Q: The target is the bacterial CRISPR-associated protein Csx3: MTVYQEVTINVNTLYAGETAKLSELDGYVLKAKELAGEGANVVLTGNGPIWLYLKIAHALHGKARKLVYKSPVTGEVLIFNHSPD

The starting nanobody, numbered sequentially like the target, is: EVQLVESGGGVVQPGGSLRLSCAASGFTFRSSFNYWYRQAAGIERELIASISAKGKPTYVDSVKGRFTISRDNSENTMYLQMNSLRAEDTGLYYCARIGTRPTNRFSNTRVSYIYWGQGTLVTVSS

Modelled complex:
Amino acid sequence: MTVYQEVTINVNTLYAGETAKLSELDGYVLKAKELAGEGANVVLTGNGPIWLYLKIAHALHGKARKLVYKSPVTGEVLIFNHSPD
Amino acid sequence: EVQLVESGGGVVQPGGSLRLSCAASGFTFRSSFNYWYRQAAGIERELIASISAKGKPTYVDSVKGRFTISRDNSENTMYLQMNSLRAEDTGLYYCARIGTRPTNRFSNTRVSYIYWGQGTLVTVSS
């Protein structure tokens, strides 16, 4: 039985305007960490700049149990899986 | 039936003060940030202040020292105290919340969302 929280973060919800702003990056990362919580299986999706995805993936490495990128084109792409032994 | 409702806008003289409120209803909302944005005519909305779920505020430089974001203990209402108002602070002020909701009331899967209020008008003029 697996009792892990599943969280989907649409990166578009991290910013309010039409585009993400580099000057607000630290804020987006903090939002993503808060939304993810601790030890969850996280899916990142949505339109957003490459730099945002990279920074979020890096920041979540110590918080999420598993991180997956998902798009309509690629389906799910595993980024990391930190499973306990 | 998620709603955010702003109130407290009005007309004030330069140097004056206003306190805006943003009341939330109709949802359970985990791990959220709360925001104030403003929009002057013909300009894209700009973020001016945020407060985390743990109460940590942030501000853009143009309002630091003049505006204070806060929230009540229940997290149902947040506030923006605006002091030393200037003509350039005139605009429509929106509150927003970003957080996650379960896909249904029994789901272990949560999805991120952003919700907006309808705005409250602040006019700074003599």

A: All structures and binding outcomes here are computed predictions, not measurements.

Q: What happens when the nanobody takes Tyr35 to Lys in CDR1, with Ile98 to Ala and Gly99 to Asn in CDR3?

A: These swaps are predicted to destabilize the complex greatly. Tyr35 originally hydrogen-bonds to target Lys31, while Ile98 rests against target Thr13, Leu14, Lys31 and Leu35. The variant has no reliable placement, so repulsion between lysines and lost hydrophobic bulk are only possible causes.

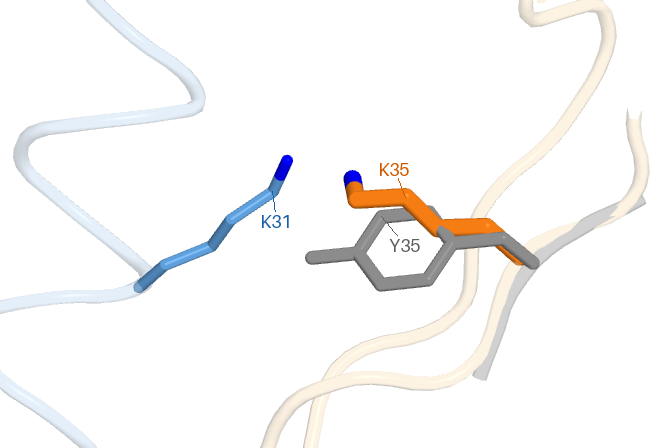
Tyr35 to Lys is overlaid on the earlier pose by target Lys31, with the old side chain gray, the new orange and the target blue. Throughout, dashed lines are the polar contacts of just the one model drawn; the text counts only contacts that most of the models share.

Q: And Ile98 to Leu alone?

A: The modelled interaction gets stronger, making this the running best. Leucine keeps the contacts with target Thr13, Lys31 and Leu35 but gives up Leu14. Its different branching may suit this helical surface, though the contacts alone don't explain the gain.

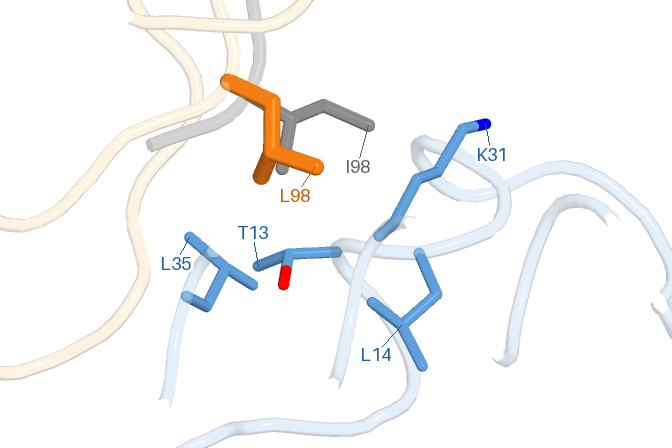
Ile98 to Leu is shown with target Thr13, Leu14, Lys31 and Leu35.

Q: Building on that, what about Thr109 to Asn and Ser112 to Asn in CDR3?

A: This variant comes out far behind in the prediction, with no trustworthy pose. Thr109 normally leans on target Glu6. Ser112 pairs backbones with target Thr8 and hydrogen-bonds to target Thr13 and the Asn10 backbone. Asparagine may be too large for that niche, but either swap could contribute.

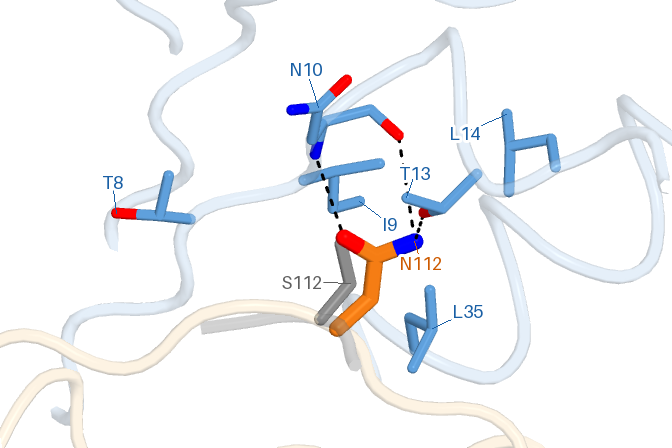
Ser112 to Asn appears beside target Thr8, Asn10 and Thr13.

Q: What does Thr109 to Lys do?

A: Predicted binding is about the same, so threonine stays. Lysine lies against target Glu6 just as threonine does, with no sign of a salt bridge despite the opposite charges.

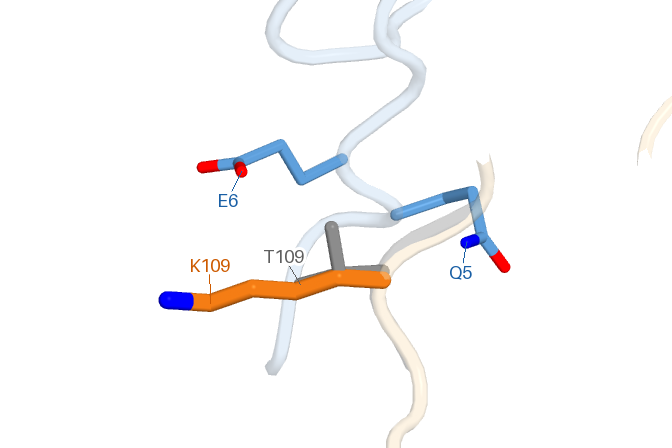
Thr109 to Lys is drawn with target Gln5 and Glu6.

Q: How about Ala53 to Asn in CDR2, with Gly99 to Val and Ser112 to Met?

A: The modelled interaction gets much weaker, and the pose is uncertain. Ala53 and Gly99 only graze target Glu34 and Leu35, respectively. Every swap adds bulk, and methionine lacks serine's hydroxyl, so crowding and lost hydrogen bonding are both plausible.

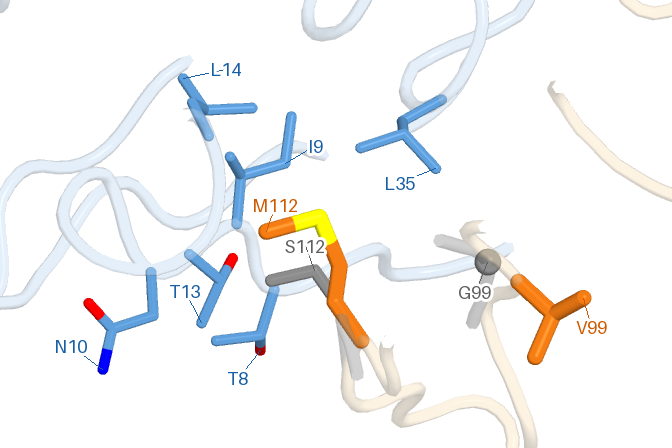
Ser112 to Met and Gly99 to Val appear with target Thr8, Asn10, Thr13 and Leu35.

Q: And Tyr35 to Met with Ser112 to Gly?

A: That pair is predicted to destabilize the complex. Methionine loses the hydrogen bond to target Lys31. Glycine keeps the backbone pairing with target Thr8 but loses the bonds to Asn10 and Thr13, suggesting that smallness is not enough. Binder Glu44 also gains contacts that bring it near the like-charged target Glu18.

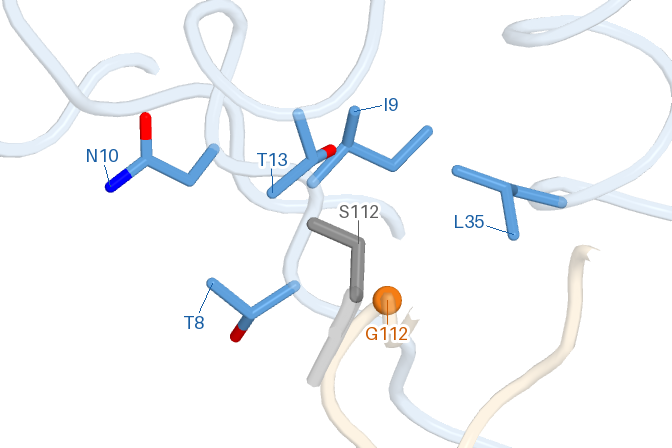
Ser112 to Gly is shown near target Thr8, Asn10 and Thr13.

Q: What follows from Arg110 to His and Ser112 to Gln, both in CDR3?

A: The variant falls far behind in the prediction and cannot be placed reliably. Arg110 ordinarily pairs its backbone with target Glu6 and Thr8, joining Ser112 along a target strand. Glutamine might pry this pairing apart, although its effect isn't isolated.

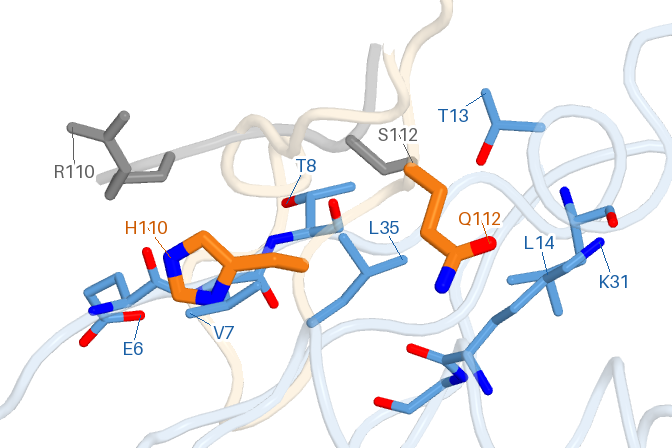
Ser112 to Gln and Arg110 to His are overlaid on the earlier pose near target Glu6, Thr8 and Thr13.

Q: What about Ala53 to Gln, plus Val111 to His and Ile114 to Met in CDR3?

A: The modelled interaction weakens. Val111 sits against target Thr8, and Ile114 against target Thr13 and Ala16, whereas their replacements only skim the surface. Gln53 still hardly reaches target Glu34, and binder Tyr35 loses its hydrogen bond. Looser packing may explain the decline.

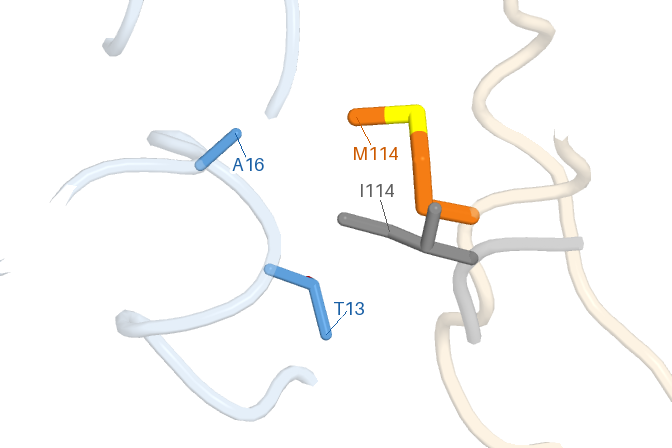
Ile114 to Met is drawn beside target Thr13 and Ala16.

Q: And Phe33 to Ile in CDR1?

A: It comes out behind in the prediction. The ring spans target Leu30, Lys31 and Glu34, while the smaller isoleucine misses Leu30. Tyr35's bond to target Lys31 and Ile114's contact with target Ala16 also disappear, suggesting a wider shift.

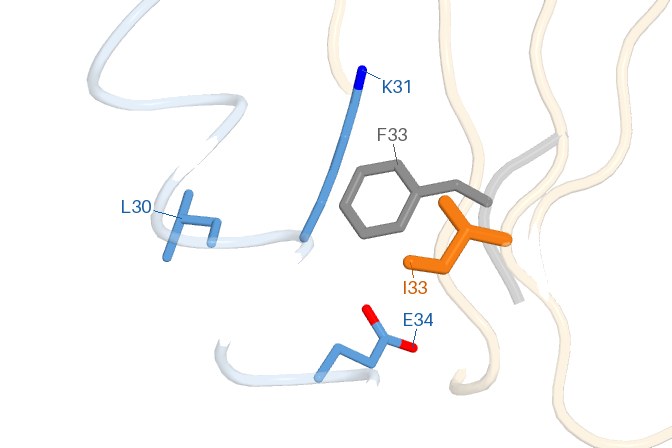
Phe33 to Ile appears with target Leu30, Lys31 and Glu34.

Q: How do Phe33 to Tyr, Leu98 to Ile and Ser112 to Glu fare?

A: They are predicted to destabilize the complex severely, leaving no dependable structure. Glutamate may force bulk and charge into serine's place against target Thr13, though the other swaps, both facing target Lys31, could share the blame.

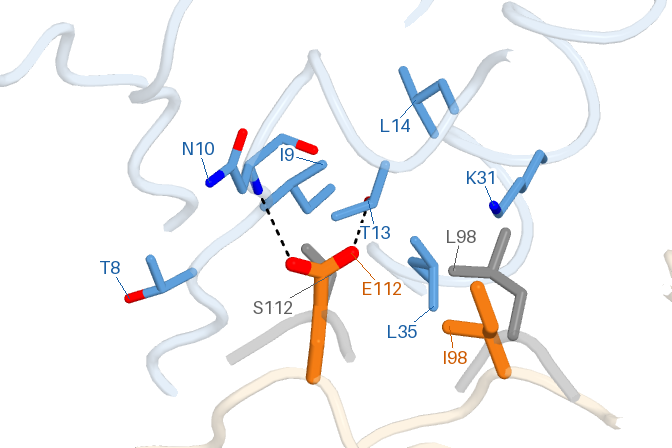
Ser112 to Glu and Leu98 to Ile are shown with target Thr8, Thr13, Lys31 and Leu35.

Q: What about Phe33 to Leu, Tyr35 to Phe and Arg110 to Lys?

A: The modelled interaction gets weaker. Leu33 misses target Leu30, and Phe35, lacking a hydroxyl, touches target Lys31 without hydrogen bonding. Lys110 preserves the backbone pairing, so the CDR1 losses are a plausible but unproven cause.

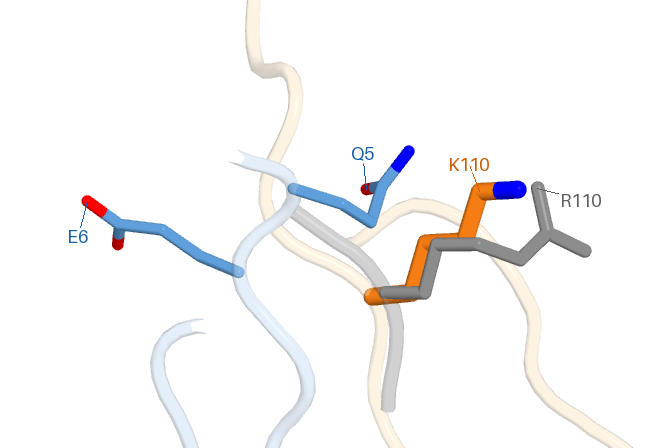
Arg110 to Lys is drawn near target Gln5 and Glu6.

Q: And Tyr35 to Leu with Ala53 to Ser?

A: This pair is predicted to stabilize the complex, and both swaps join the running best. The contacts don't readily say why. The new leucine loses tyrosine's hydrogen bond and only brushes target Lys31, while Ser53 scarcely meets target Glu34. Ser112 gains contact with target Leu35, but Ile114 leaves target Ala16.

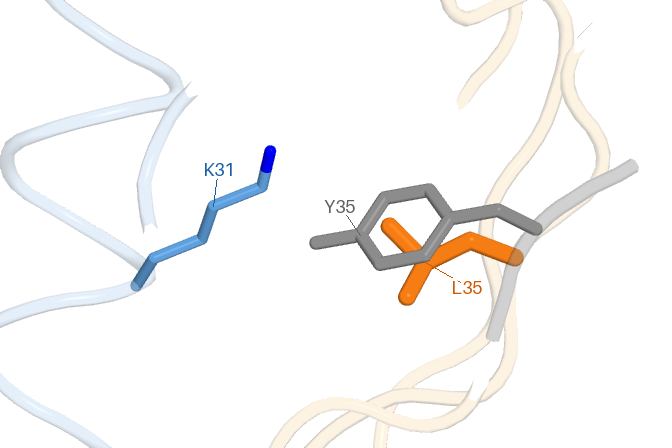
Tyr35 to Leu appears beside target Lys31.

Q: What does Ser112 to Tyr do alone?

A: The modelled interaction becomes far weaker, with no convincing pose. This isolates the position: an aromatic ring probably cannot fit where serine nestles among target Thr8, Asn10, Thr13 and Leu35.

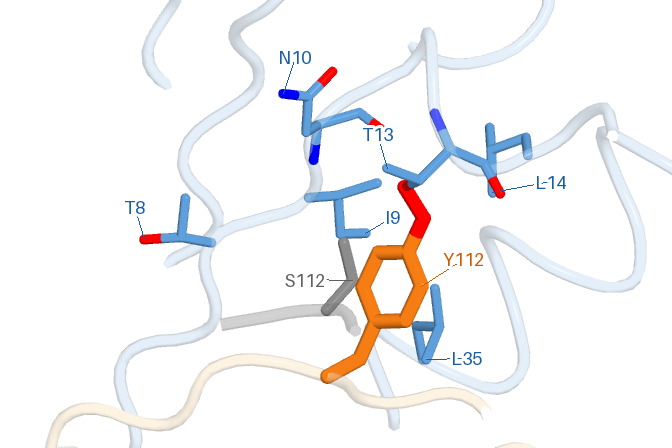
Ser112 to Tyr is shown with target Thr8, Asn10, Thr13 and Leu35.

Q: How about Leu98 to Ile, Thr109 to Ser and Arg110 to Lys?

A: The prediction puts this variant behind. Ser109 adds a hydrogen bond to target Glu6 and Lys110 keeps the strand pairing, but Ile98 loses target Thr13 and Ser112 loses target Leu35. The lost packing may outweigh the new bond.

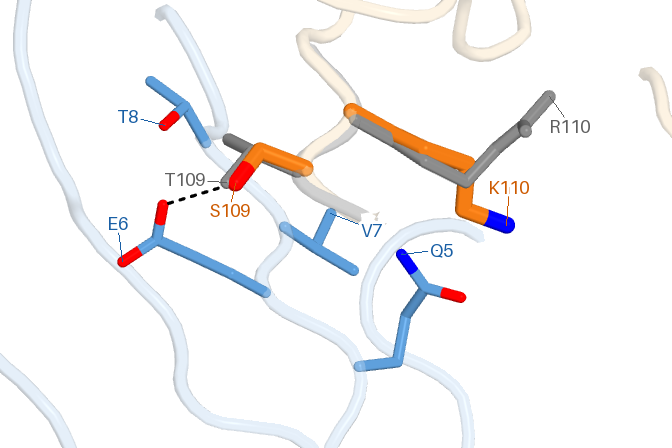
Arg110 to Lys and Thr109 to Ser appear along target Gln5, Glu6, Val7 and Thr8.

Q: And Phe33 to Ile, with Thr100 to Leu and Asn108 to Arg in CDR3?

A: This variant comes out ahead in the prediction and becomes the running best. Leu100 settles against target Val7 and Leu35, which threonine hardly reaches, and Ser53's backbone gains a hydrogen bond to target Glu34. Ile33 gives up target Leu30, and Arg108 loses asparagine's bonds to target Tyr4 and Gln5. Better hydrophobic coverage by Leu100 is a reasonable explanation, especially as Ile33 alone falls behind in an earlier variant, but no single swap can be credited.

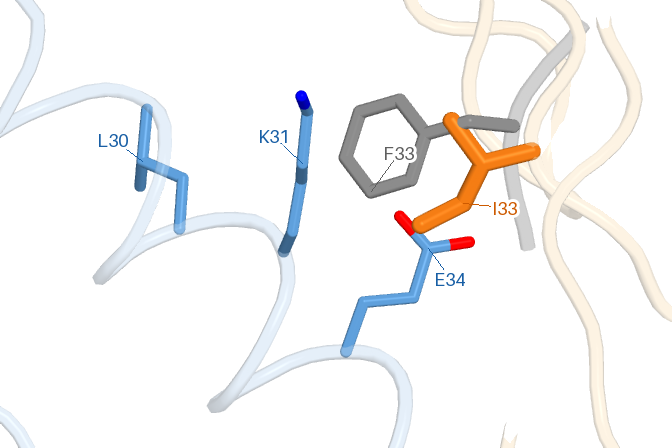
Phe33 to Ile is drawn against target Leu30, Lys31 and Glu34.

Q: What about Arg110 to Leu and Tyr113 to Val in CDR3?

A: The prediction is essentially level, and neither is kept. Leu110 trades a hydrogen bond to target Gln5 for packing and retains the backbone pairing, which apparently doesn't need arginine. Either residue at 113 merely grazes target Thr13.

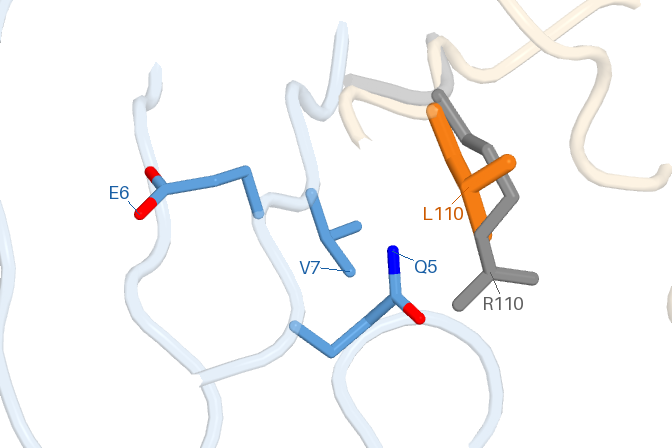
Arg110 to Leu is shown beside target Gln5, Glu6 and Val7.

Q: How do Gly99 to Phe, Leu100 to Tyr and Ser112 to Tyr fare?

A: They are predicted to destabilize the complex greatly, and the placement is unreliable. The rings may crowd the surface around target Leu35, and Tyr112 is already strongly disfavored alone.

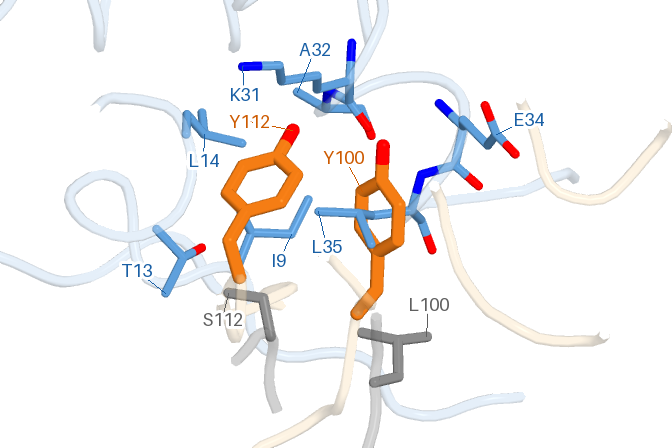
Ser112 to Tyr and Leu100 to Tyr are overlaid on the earlier pose near target Ile9, Thr13 and Leu35.

Q: And Thr109 to Lys with Tyr113 to Val?

A: The modelled interaction hardly changes, so the running best stands. Lys109 still rests on target Glu6 and Val113 stays at the fringe of target Thr13, suggesting that both positions are tolerant.

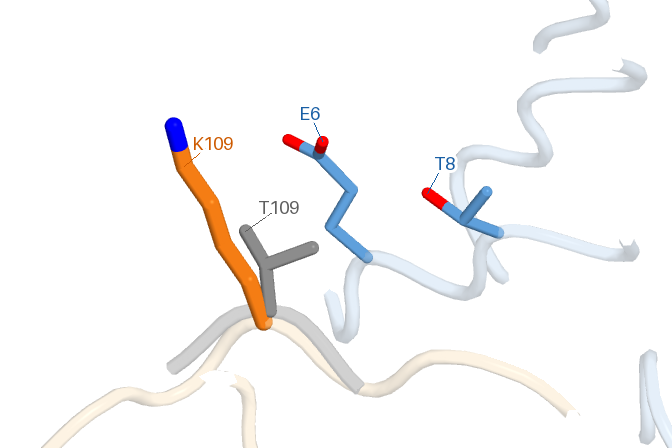
Thr109 to Lys appears with target Glu6 and Thr8.

Q: Which design is best overall?

A: The one carrying Ile33, Leu35, Ser53, Leu98, Leu100 and Arg108, which has a confidently modelled interface and comes out far ahead of the start in the prediction: EVQLVESGGGVVQPGGSLRLSCAASGFTFRSSINLWYRQAAGIERELIASISSKGKPTYVDSVKGRFTISRDNSENTMYLQMNSLRAEDTGLYYCARLGLRPTNRFSRTRVSYIYWGQGTLVTVSS

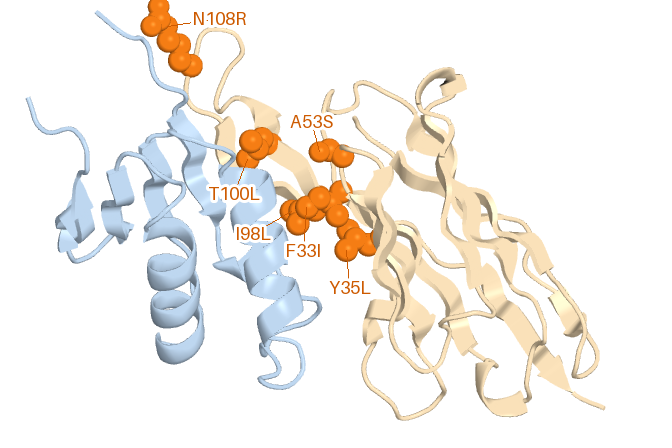
The whole final complex shows the target in pale blue and the binder in pale orange, with changed side chains as orange spheres.

Q: What does this target want from a binder?

A: The predictions favor a CDR3 whose backbone at 110 and 112 pairs with target Glu6 and Thr8. Position 112 prefers serine, which is small and can hydrogen-bond: every variant replacing it falls behind, far behind when the replacement is larger. Side chains at 109, 110 and 113 are more forgiving.

Alongside that strand, the models favor leucines at 98 and 100, covering target Val7, Thr13, Lys31 and Leu35. Combined swaps more tentatively support Val111, Ile114, and leucine at binder position 35 together with Ser53. Position 33 offers a hydrophobic side chain to target Lys31 and Glu34, though isoleucine comes out ahead only in combination. The predictions argue against bulk at 112 above all, and possibly at 99, where larger residues appear only alongside other swaps.